Biochemist: A glycine, with no side chain to cover its backbone, lies among the helices and loops of this site on a rhodanese-related sulfurtransferase from Actinomycetes.

The target sequence is: MTSTDTPDETPGETPAGAPGIDGLLARAREQIDRVTPAQALAEAGDGALIVDTRPVEQRARHGEVDLPGVLVVDRNVLEWRLDPSSGAALPQADAAARVLVLCQQGYSSSLAAQALREIGVRRAGDVVGGFEAWLADGLPVRAWDSSPEAVTGAT

The starting minibinder, 67 residues long, is: SELERLERRYEELKKVYAVYERAKERYVREAGPGDERVLTRAWILDMLERRMAELRREIEEERRRRQ

Predicted starting complex, target first:
Amino acid sequence: MTSTDTPDETPGETPAGAPGIDGLLARAREQIDRVTPAQALAEAGDGALIVDTRPVEQRARHGEVDLPGVLVVDRNVLEWRLDPSSGAALPQADAAARVLVLCQQGYSSSLAAQALREIGVRRAGDVVGGFEAWLADGLPVRAWDSSPEAVTGAT
Amino acid sequence: SELERLERRYEELKKVYAVYERAKERYVREAGPGDERVLTRAWILDMLERRMAELRREIEEERRRRQ
Repeated sequence: MTSTDTPDETPGETPAGAPGIDGLLARAREQIDRVTPAQALAEAGDGALIVDTRPVEQRARHGEVDLPGVLVVDRNVLEWRLDPSSGAALPQADAAARVLVLCQQGYSSSLAAQALREIGVRRAGDVVGGFEAWLADGLPVRAWDSSPEAVTGAT
Repeated sequence: SELERLERRYEELKKVYAVYERAKERYVREAGPGDERVLTRAWILDMLERRMAELRREIEEERRRRQ
């Protein structure tokens, strides 16, 4: 007999047996590769694809990675944009690609990388500490450019 | 300490520099010195040299401060 019941969750408590967000992050991180910002820069030099999922407001406030080939992809559509078999795949989508997901602080990117692996992008990983760590390490950054041409690469 | 932090960052950039040097050499062999991937790596190598020079100066200043 298959159960159709979903347990009710009360505010402020994690249901018994559920991992909570910290548990989910821990499990994602056991299943993906995580790299430091310097390692991500090195891997980009060998063909890795850095994918910035930060919304425009964060990029406007904090800046962007200043490397050629970095893609900006809205987190809400990331899986479709990077799945080569989807109807919305970017030209850069490739199941064999080394994709390094970048978010602001290195939390949501771990879940995104796990999701990419689940759909077949098996070399997906994320950047420890996100853009804030990239910036703190003195790696190349530029001011956000509001020009439509500058943001059309991978919306 | 501040000195240890600066030294770690410098050593990390040295490793990145070596990767970019090797990648550039590989792309020169595969596609020639005018290829866009070669030019990109050359640009990054120039930036790394400047950043590493800045860090080396900061490390020297911090060492003098600790004497």

How do they meet?

Structural biologist: The binder's first helix lies along target Ala38 to Asp46 and reaches Asp137, while its second covers target Asp66 to Pro68 and Pro140. These structures and all binding changes are computed predictions, not observations.

Biochemist: Take that binder as the baseline. Does mutating its valine 16 to methionine and arginine 26 to tyrosine strengthen its hold?

Structural biologist: No, predicted binding gets much weaker. Binder Val16 rests against target Ala38, Leu41 and Ala42, and binder Arg26 pairs with target Asp46. The candidate has no reliable pose, and neither mutation can be blamed alone.

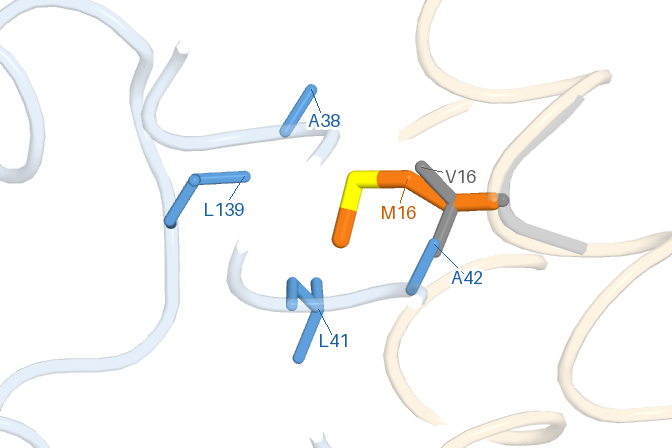
Valine 16 to methionine, overlaid on the earlier pose, with the old side chain gray, the new orange, and target Ala38, Leu41, Ala42 and Leu139 blue. Only one of the repeated predictions is pictured each time, with dashes for its possible hydrogen bonds; the text counts only contacts that most of the models share.

Biochemist: With glutamate 12 to valine, does it bind less or more avidly?

Structural biologist: Less avidly, by prediction. Binder Glu12 touches target Ala38, but with valine no convincing placement emerges. The position may need a longer, polar side chain.

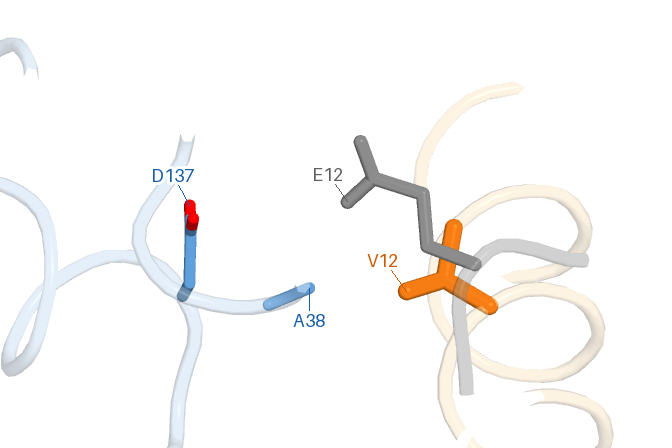
Glutamate 12 to valine, near target Ala38 and Asp137.

Biochemist: Is it correct that valine 16 to alanine outperforms the baseline?

Structural biologist: Correct, by a wide predicted margin, so it becomes the baseline. Alanine gives up target Ala38 but keeps Leu41 and Ala42. Binder Arg9 gains a salt bridge to target Asp137, and binder Glu12 a hydrogen bond to target Thr36, though binder Arg41 loses its bond to target Gly45. A lone methyl probably lets the helix settle better.

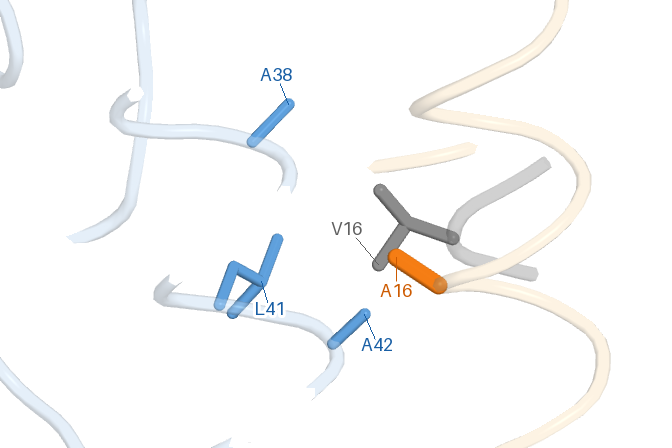
Valine 16 to alanine, beside target Ala38, Leu41 and Ala42.

Biochemist: Do alanine 31 to glycine and threonine 40 to phenylalanine strengthen the hold?

Structural biologist: No, modelled binding weakens. Binder position 31, in a loop, has no steady contact either way. Binder Phe40 adds target Leu67 to threonine's Pro68 contact, but binder Ile44 loses Leu67, so the ring may simply displace a neighbor.

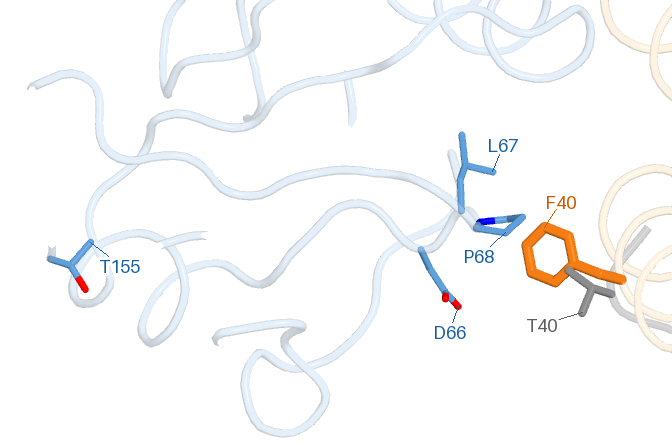
Threonine 40 to phenylalanine, near target Asp66, Leu67 and Pro68.

Biochemist: With tyrosine 20 to leucine and leucine 48 to phenylalanine, is binding less or more avid?

Structural biologist: Far less avid in the prediction, with no dependable pose. Binder Tyr20 hydrogen-bonds to the target backbone at Leu41 and Gly45, which leucine's side chain cannot do. Binder Leu48 also touches target Leu41, where a ring might crowd.

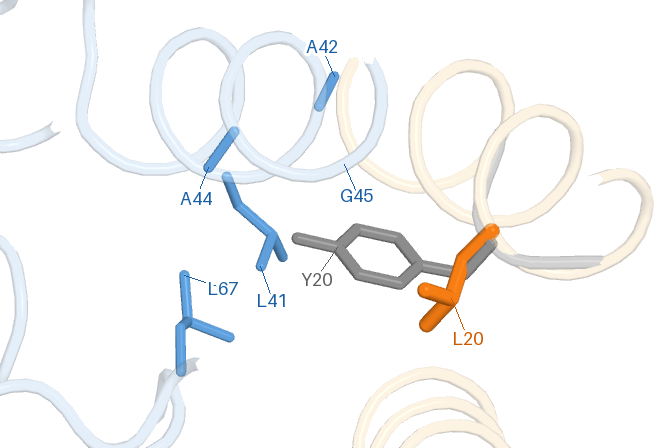
Tyrosine 20 to leucine, overlaid on the earlier pose, near target Leu41 and Gly45.

Biochemist: Does valine 19 to lysine with isoleucine 44 to tryptophan outperform the baseline?

Structural biologist: No, it is predicted to underperform badly. Binder Val19 lies against target Gly45 and Asp46, and binder Ile44 against target Leu67. Either replacement may be too large, but without a trustworthy pose the cause stays open.

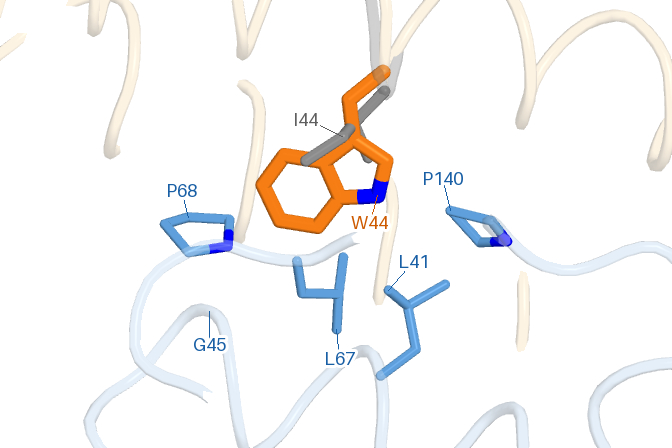
Isoleucine 44 to tryptophan, overlaid on the earlier pose, near target Leu67 and Pro68.

Biochemist: Does arginine 9 to leucine strengthen the hold?

Structural biologist: Yes, predicted binding strengthens, and this becomes the baseline. Leucine trades the salt bridge with target Asp137 for packing against it, and binder Leu13 gains target Ala38. Snug packing may be worth more here than a charge pair competing with water.

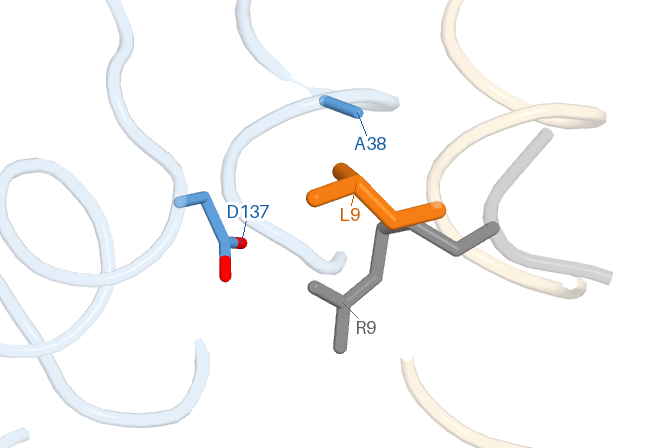
Arginine 9 to leucine, beside target Ala38 and Asp137.

Biochemist: And leucine 9 to alanine, less or more avid?

Structural biologist: Far less, as modelled. Alanine no longer reaches target Asp137, and binder Leu13 loses target Ala38. That suggests leucine contributes through its own bulk, beyond removing arginine.

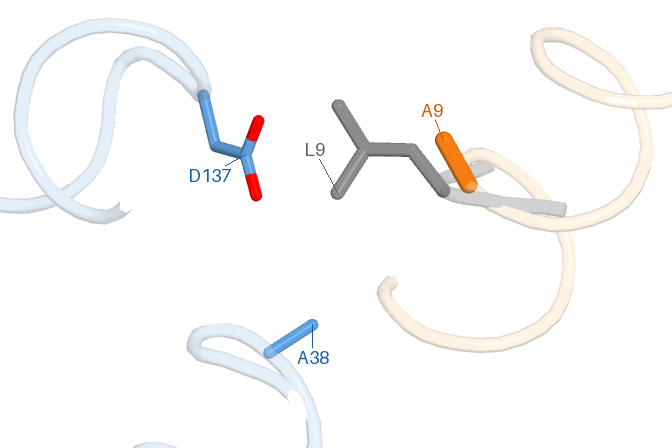
Leucine 9 to alanine, near target Ala38 and Asp137.

Biochemist: Is it correct that alanine 16 to tyrosine outperforms the baseline?

Structural biologist: Incorrect; predicted binding falls sharply. Tyrosine meets target Ala38 instead of Leu41 and Ala42, and the binder shifts. Its Arg41 gains target Gly45 and Asp46, but its Glu12 loses target Gln39 and its Val19 loses target Ala42. There seems to be no room for a ring.

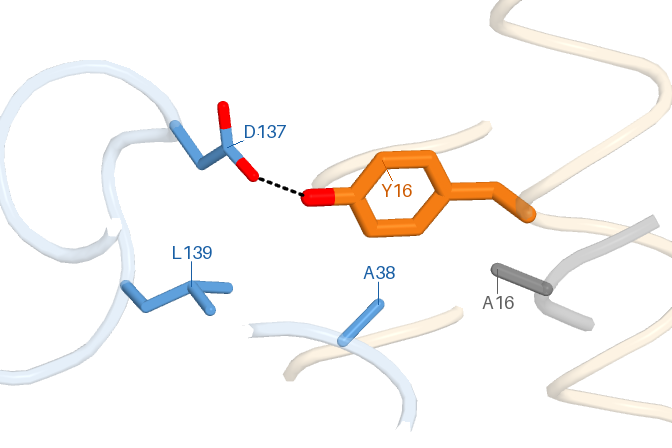
Alanine 16 to tyrosine, with the old binder overlaid on the new pose, near target Ala38, Asp137 and Leu139.

Biochemist: Do leucine 9 to tyrosine and threonine 40 to leucine tighten the hold?

Structural biologist: No, computed binding is much weaker. Tyrosine keeps target Asp137, adds a hydrogen bond to it and reaches Ala38, while binder position 40 stays on target Pro68. These contacts don't explain the loss.

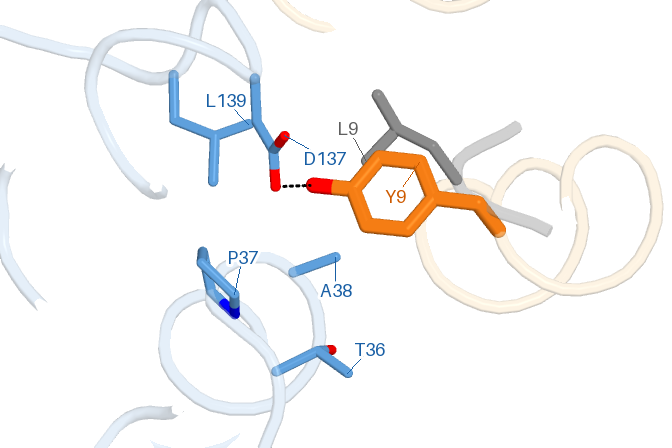
Leucine 9 to tyrosine, near target Thr36, Ala38 and Asp137.

Biochemist: Is the candidate with leucine 9 to methionine and glutamate 12 to asparagine less or more avid?

Structural biologist: Much less, by prediction. Methionine still touches target Asp137, but the shorter asparagine loses glutamate's hydrogen bonds to target Thr36 and Gln39. That is a plausible cause, though the mutations aren't separated.

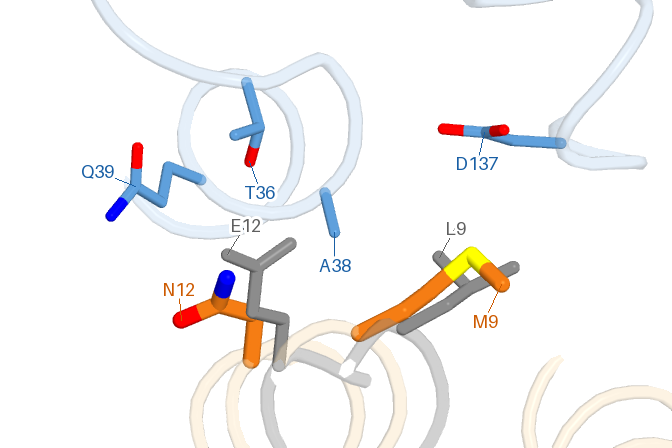
Glutamate 12 to asparagine and leucine 9 to methionine, near target Thr36, Gln39 and Asp137.

Biochemist: Does leucine 13 to lysine outperform the baseline?

Structural biologist: No, it is expected to underperform. Lysine swaps packing on target Ala38 for a salt bridge to Asp137. Despite second-helix gains, binder Leu9 loses target Asp137, and binder Glu12 loses target Ala38 and its bond to Gln39. The charge pair apparently costs its neighbors too much.

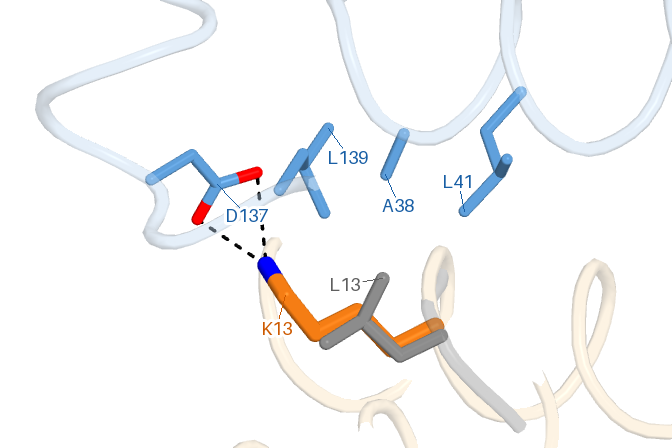
Leucine 13 to lysine, near target Ala38 and Asp137.

Biochemist: Does valine 19 to phenylalanine strengthen binding?

Structural biologist: No, predicted binding gets far weaker. Valine spans target Ala42, Gly45 and Asp46, whereas the ring keeps only Ala42. Binder Glu12 and Leu13 also lose target Gln39 and Ala38, respectively, as though the bulk unseats the helix.

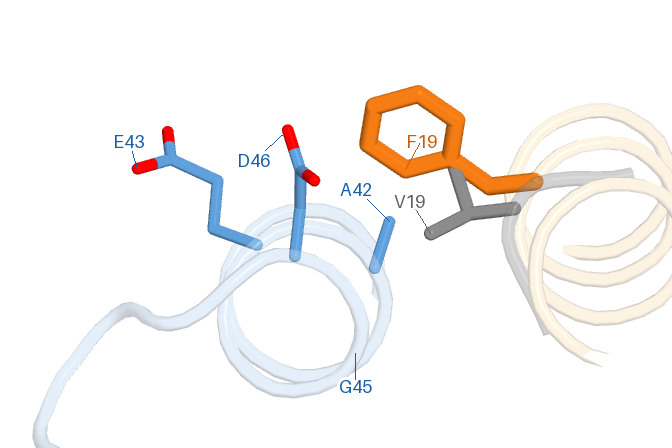
Valine 19 to phenylalanine, near target Ala42, Gly45 and Asp46.

Biochemist: With alanine 23 to asparagine and methionine 47 to phenylalanine, is binding less or more avid?

Structural biologist: More avid, as computed, and both enter the baseline. Where alanine only grazes target Gly45, asparagine hydrogen-bonds to its backbone and to target Asp46. Phenylalanine extends methionine's contact with target Pro140 to Leu139. Binder Arg22 also pairs with target Asp46, and binder Arg41 and Ile44 replace Thr40 on target Pro68. An amide suits the polar patch and a ring the nonpolar one, so either could be responsible.

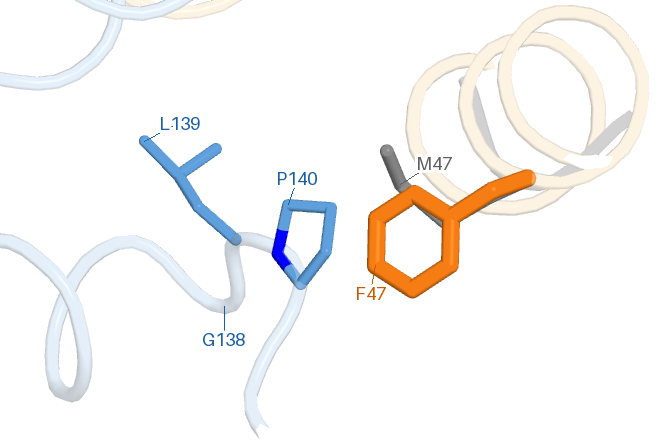
Methionine 47 to phenylalanine, beside target Gly138, Leu139 and Pro140.

Biochemist: Is it correct that leucine 13 to phenylalanine with tyrosine 20 to tryptophan outperforms that baseline?

Structural biologist: Incorrect; it is predicted to underperform. Binder position 13 exchanges target Ala38 for Leu41. Tryptophan adds target Ala44 and Pro68 but loses the hydrogen bond to Gly45, which broader packing may not repay.

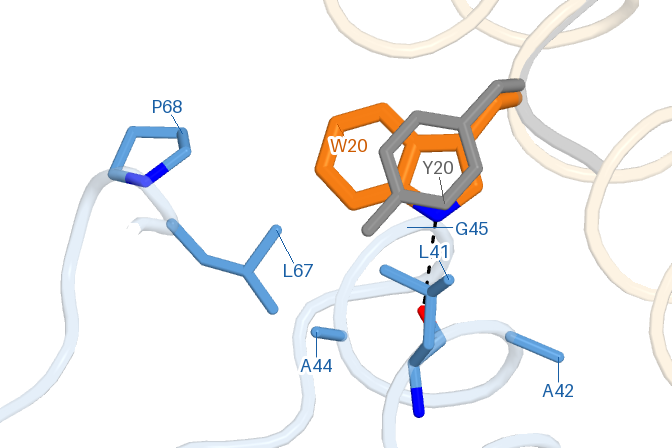
Tyrosine 20 to tryptophan, near target Leu41, Ala44, Gly45 and Pro68.

Biochemist: Do leucine 13 to phenylalanine and valine 19 to leucine strengthen the hold?

Structural biologist: No, modelled binding weakens greatly. Phenylalanine keeps target Ala38 and Leu139, but binder Leu19 leaves target Gly45 and Asp46, merely brushing Gln39 and Ala42. The binder shifts, taking its Ala16 off target Leu41 and Ala42, perhaps because of the added bulk.

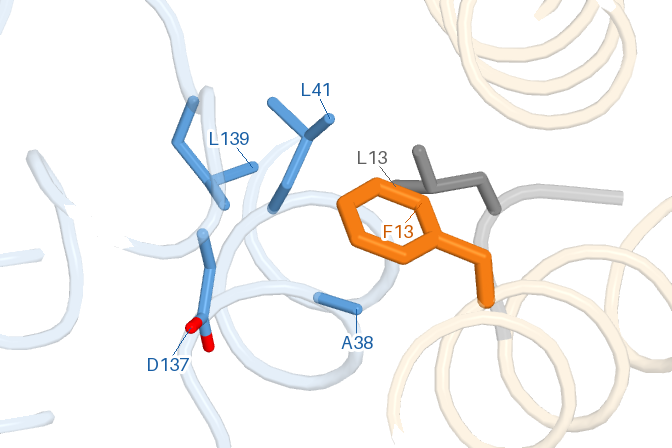
Leucine 13 to phenylalanine, near target Ala38, Leu41 and Leu139.

Biochemist: Is leucine 9 to asparagine less or more avid?

Structural biologist: Less, by prediction. Asparagine hardly reaches target Asp137, and binder Leu13 loses target Ala38. Since the two side chains are similar in size, leucine's nonpolar surface probably matters.

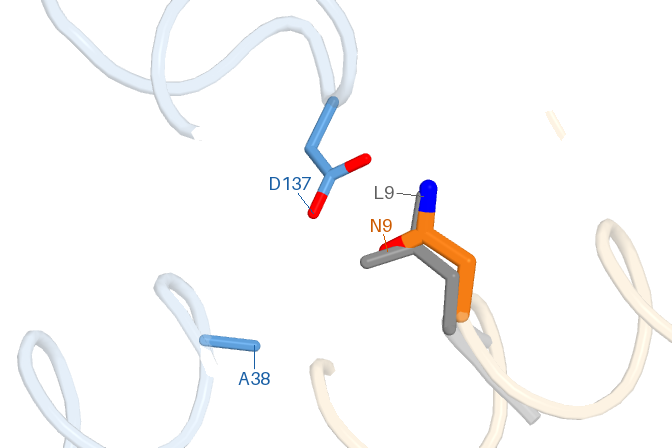
Leucine 9 to asparagine, near target Ala38 and Asp137.

Biochemist: Does valine 19 to isoleucine with phenylalanine 47 to tryptophan outperform the baseline?

Structural biologist: No, its computed binding is weaker. Isoleucine keeps valine's partners, and tryptophan adds target Gly138 to Leu139 and Pro140. The contacts offer no clear reason.

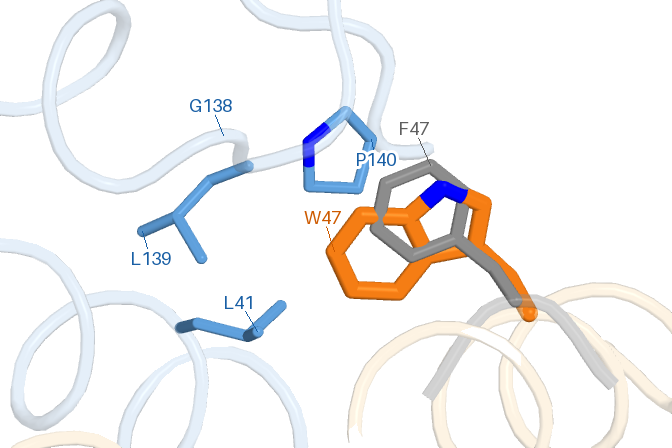
Phenylalanine 47 to tryptophan, beside target Gly138, Leu139 and Pro140.

Biochemist: Do glutamate 12 to alanine and leucine 13 to phenylalanine strengthen binding?

Structural biologist: No, predicted binding gets weaker. Alanine loses the hydrogen bond to target Thr36 and only skims Ala38, while phenylalanine adds target Leu41. Binder Arg26 and Tyr27 replace Asn23 in bonding to target Gly45. Losing glutamate may outweigh those gains.

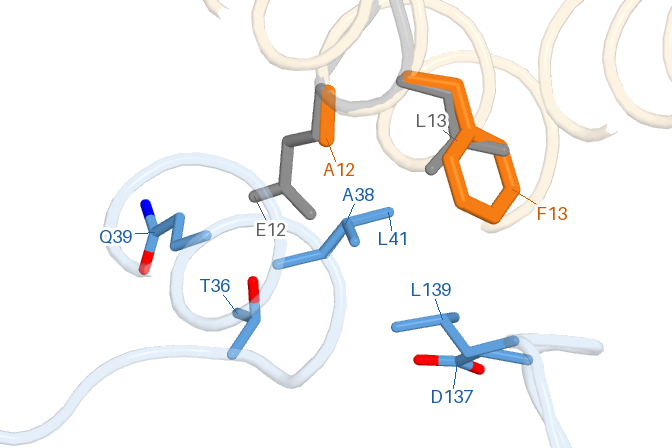
Leucine 13 to phenylalanine and glutamate 12 to alanine, near target Thr36, Ala38 and Leu41.

Biochemist: Which design comes out best?

Structural biologist: The one carrying arginine 9 to leucine, valine 16 to alanine, alanine 23 to asparagine and methionine 47 to phenylalanine. It is predicted to bind far better than the start, with a confidently modelled interface.

Its sequence is: SELERLERLYEELKKAYAVYERNKERYVREAGPGDERVLTRAWILDFLERRMAELRREIEEERRRRQ

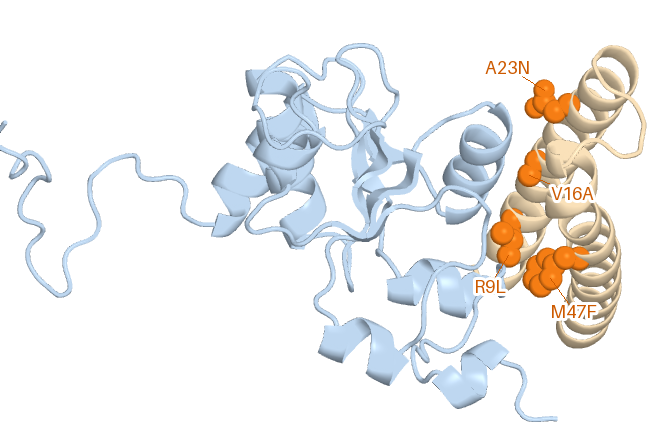
The final complex, target pale blue and binder pale orange, with side chains that differ from the start as orange spheres.

Biochemist: So what does this target want from a binder?

Structural biologist: The predictions favor a close-lying first helix, with small Ala16 against target Leu41 and Ala42, and compact Val19 over target Gly45. They favor leucines at binder positions 9 and 13, against target Asp137 and Ala38 respectively. Hydrogen bonds come from binder Glu12 to target Thr36, and from binder Tyr20 and Asn23 to the target backbone around Gly45. On the second helix, nonpolar Ile44 covers target Leu67 and Pro68, and aromatic Phe47 covers target Leu139 and Pro140, though binder Asn23 and Phe47 are supported only as a pair.

The predictions argue against enlarging binder positions 16 and 19, shortening its Glu12, or trading either leucine for a salt bridge to target Asp137. Extra contacts from a larger ring are no guarantee of better predicted binding.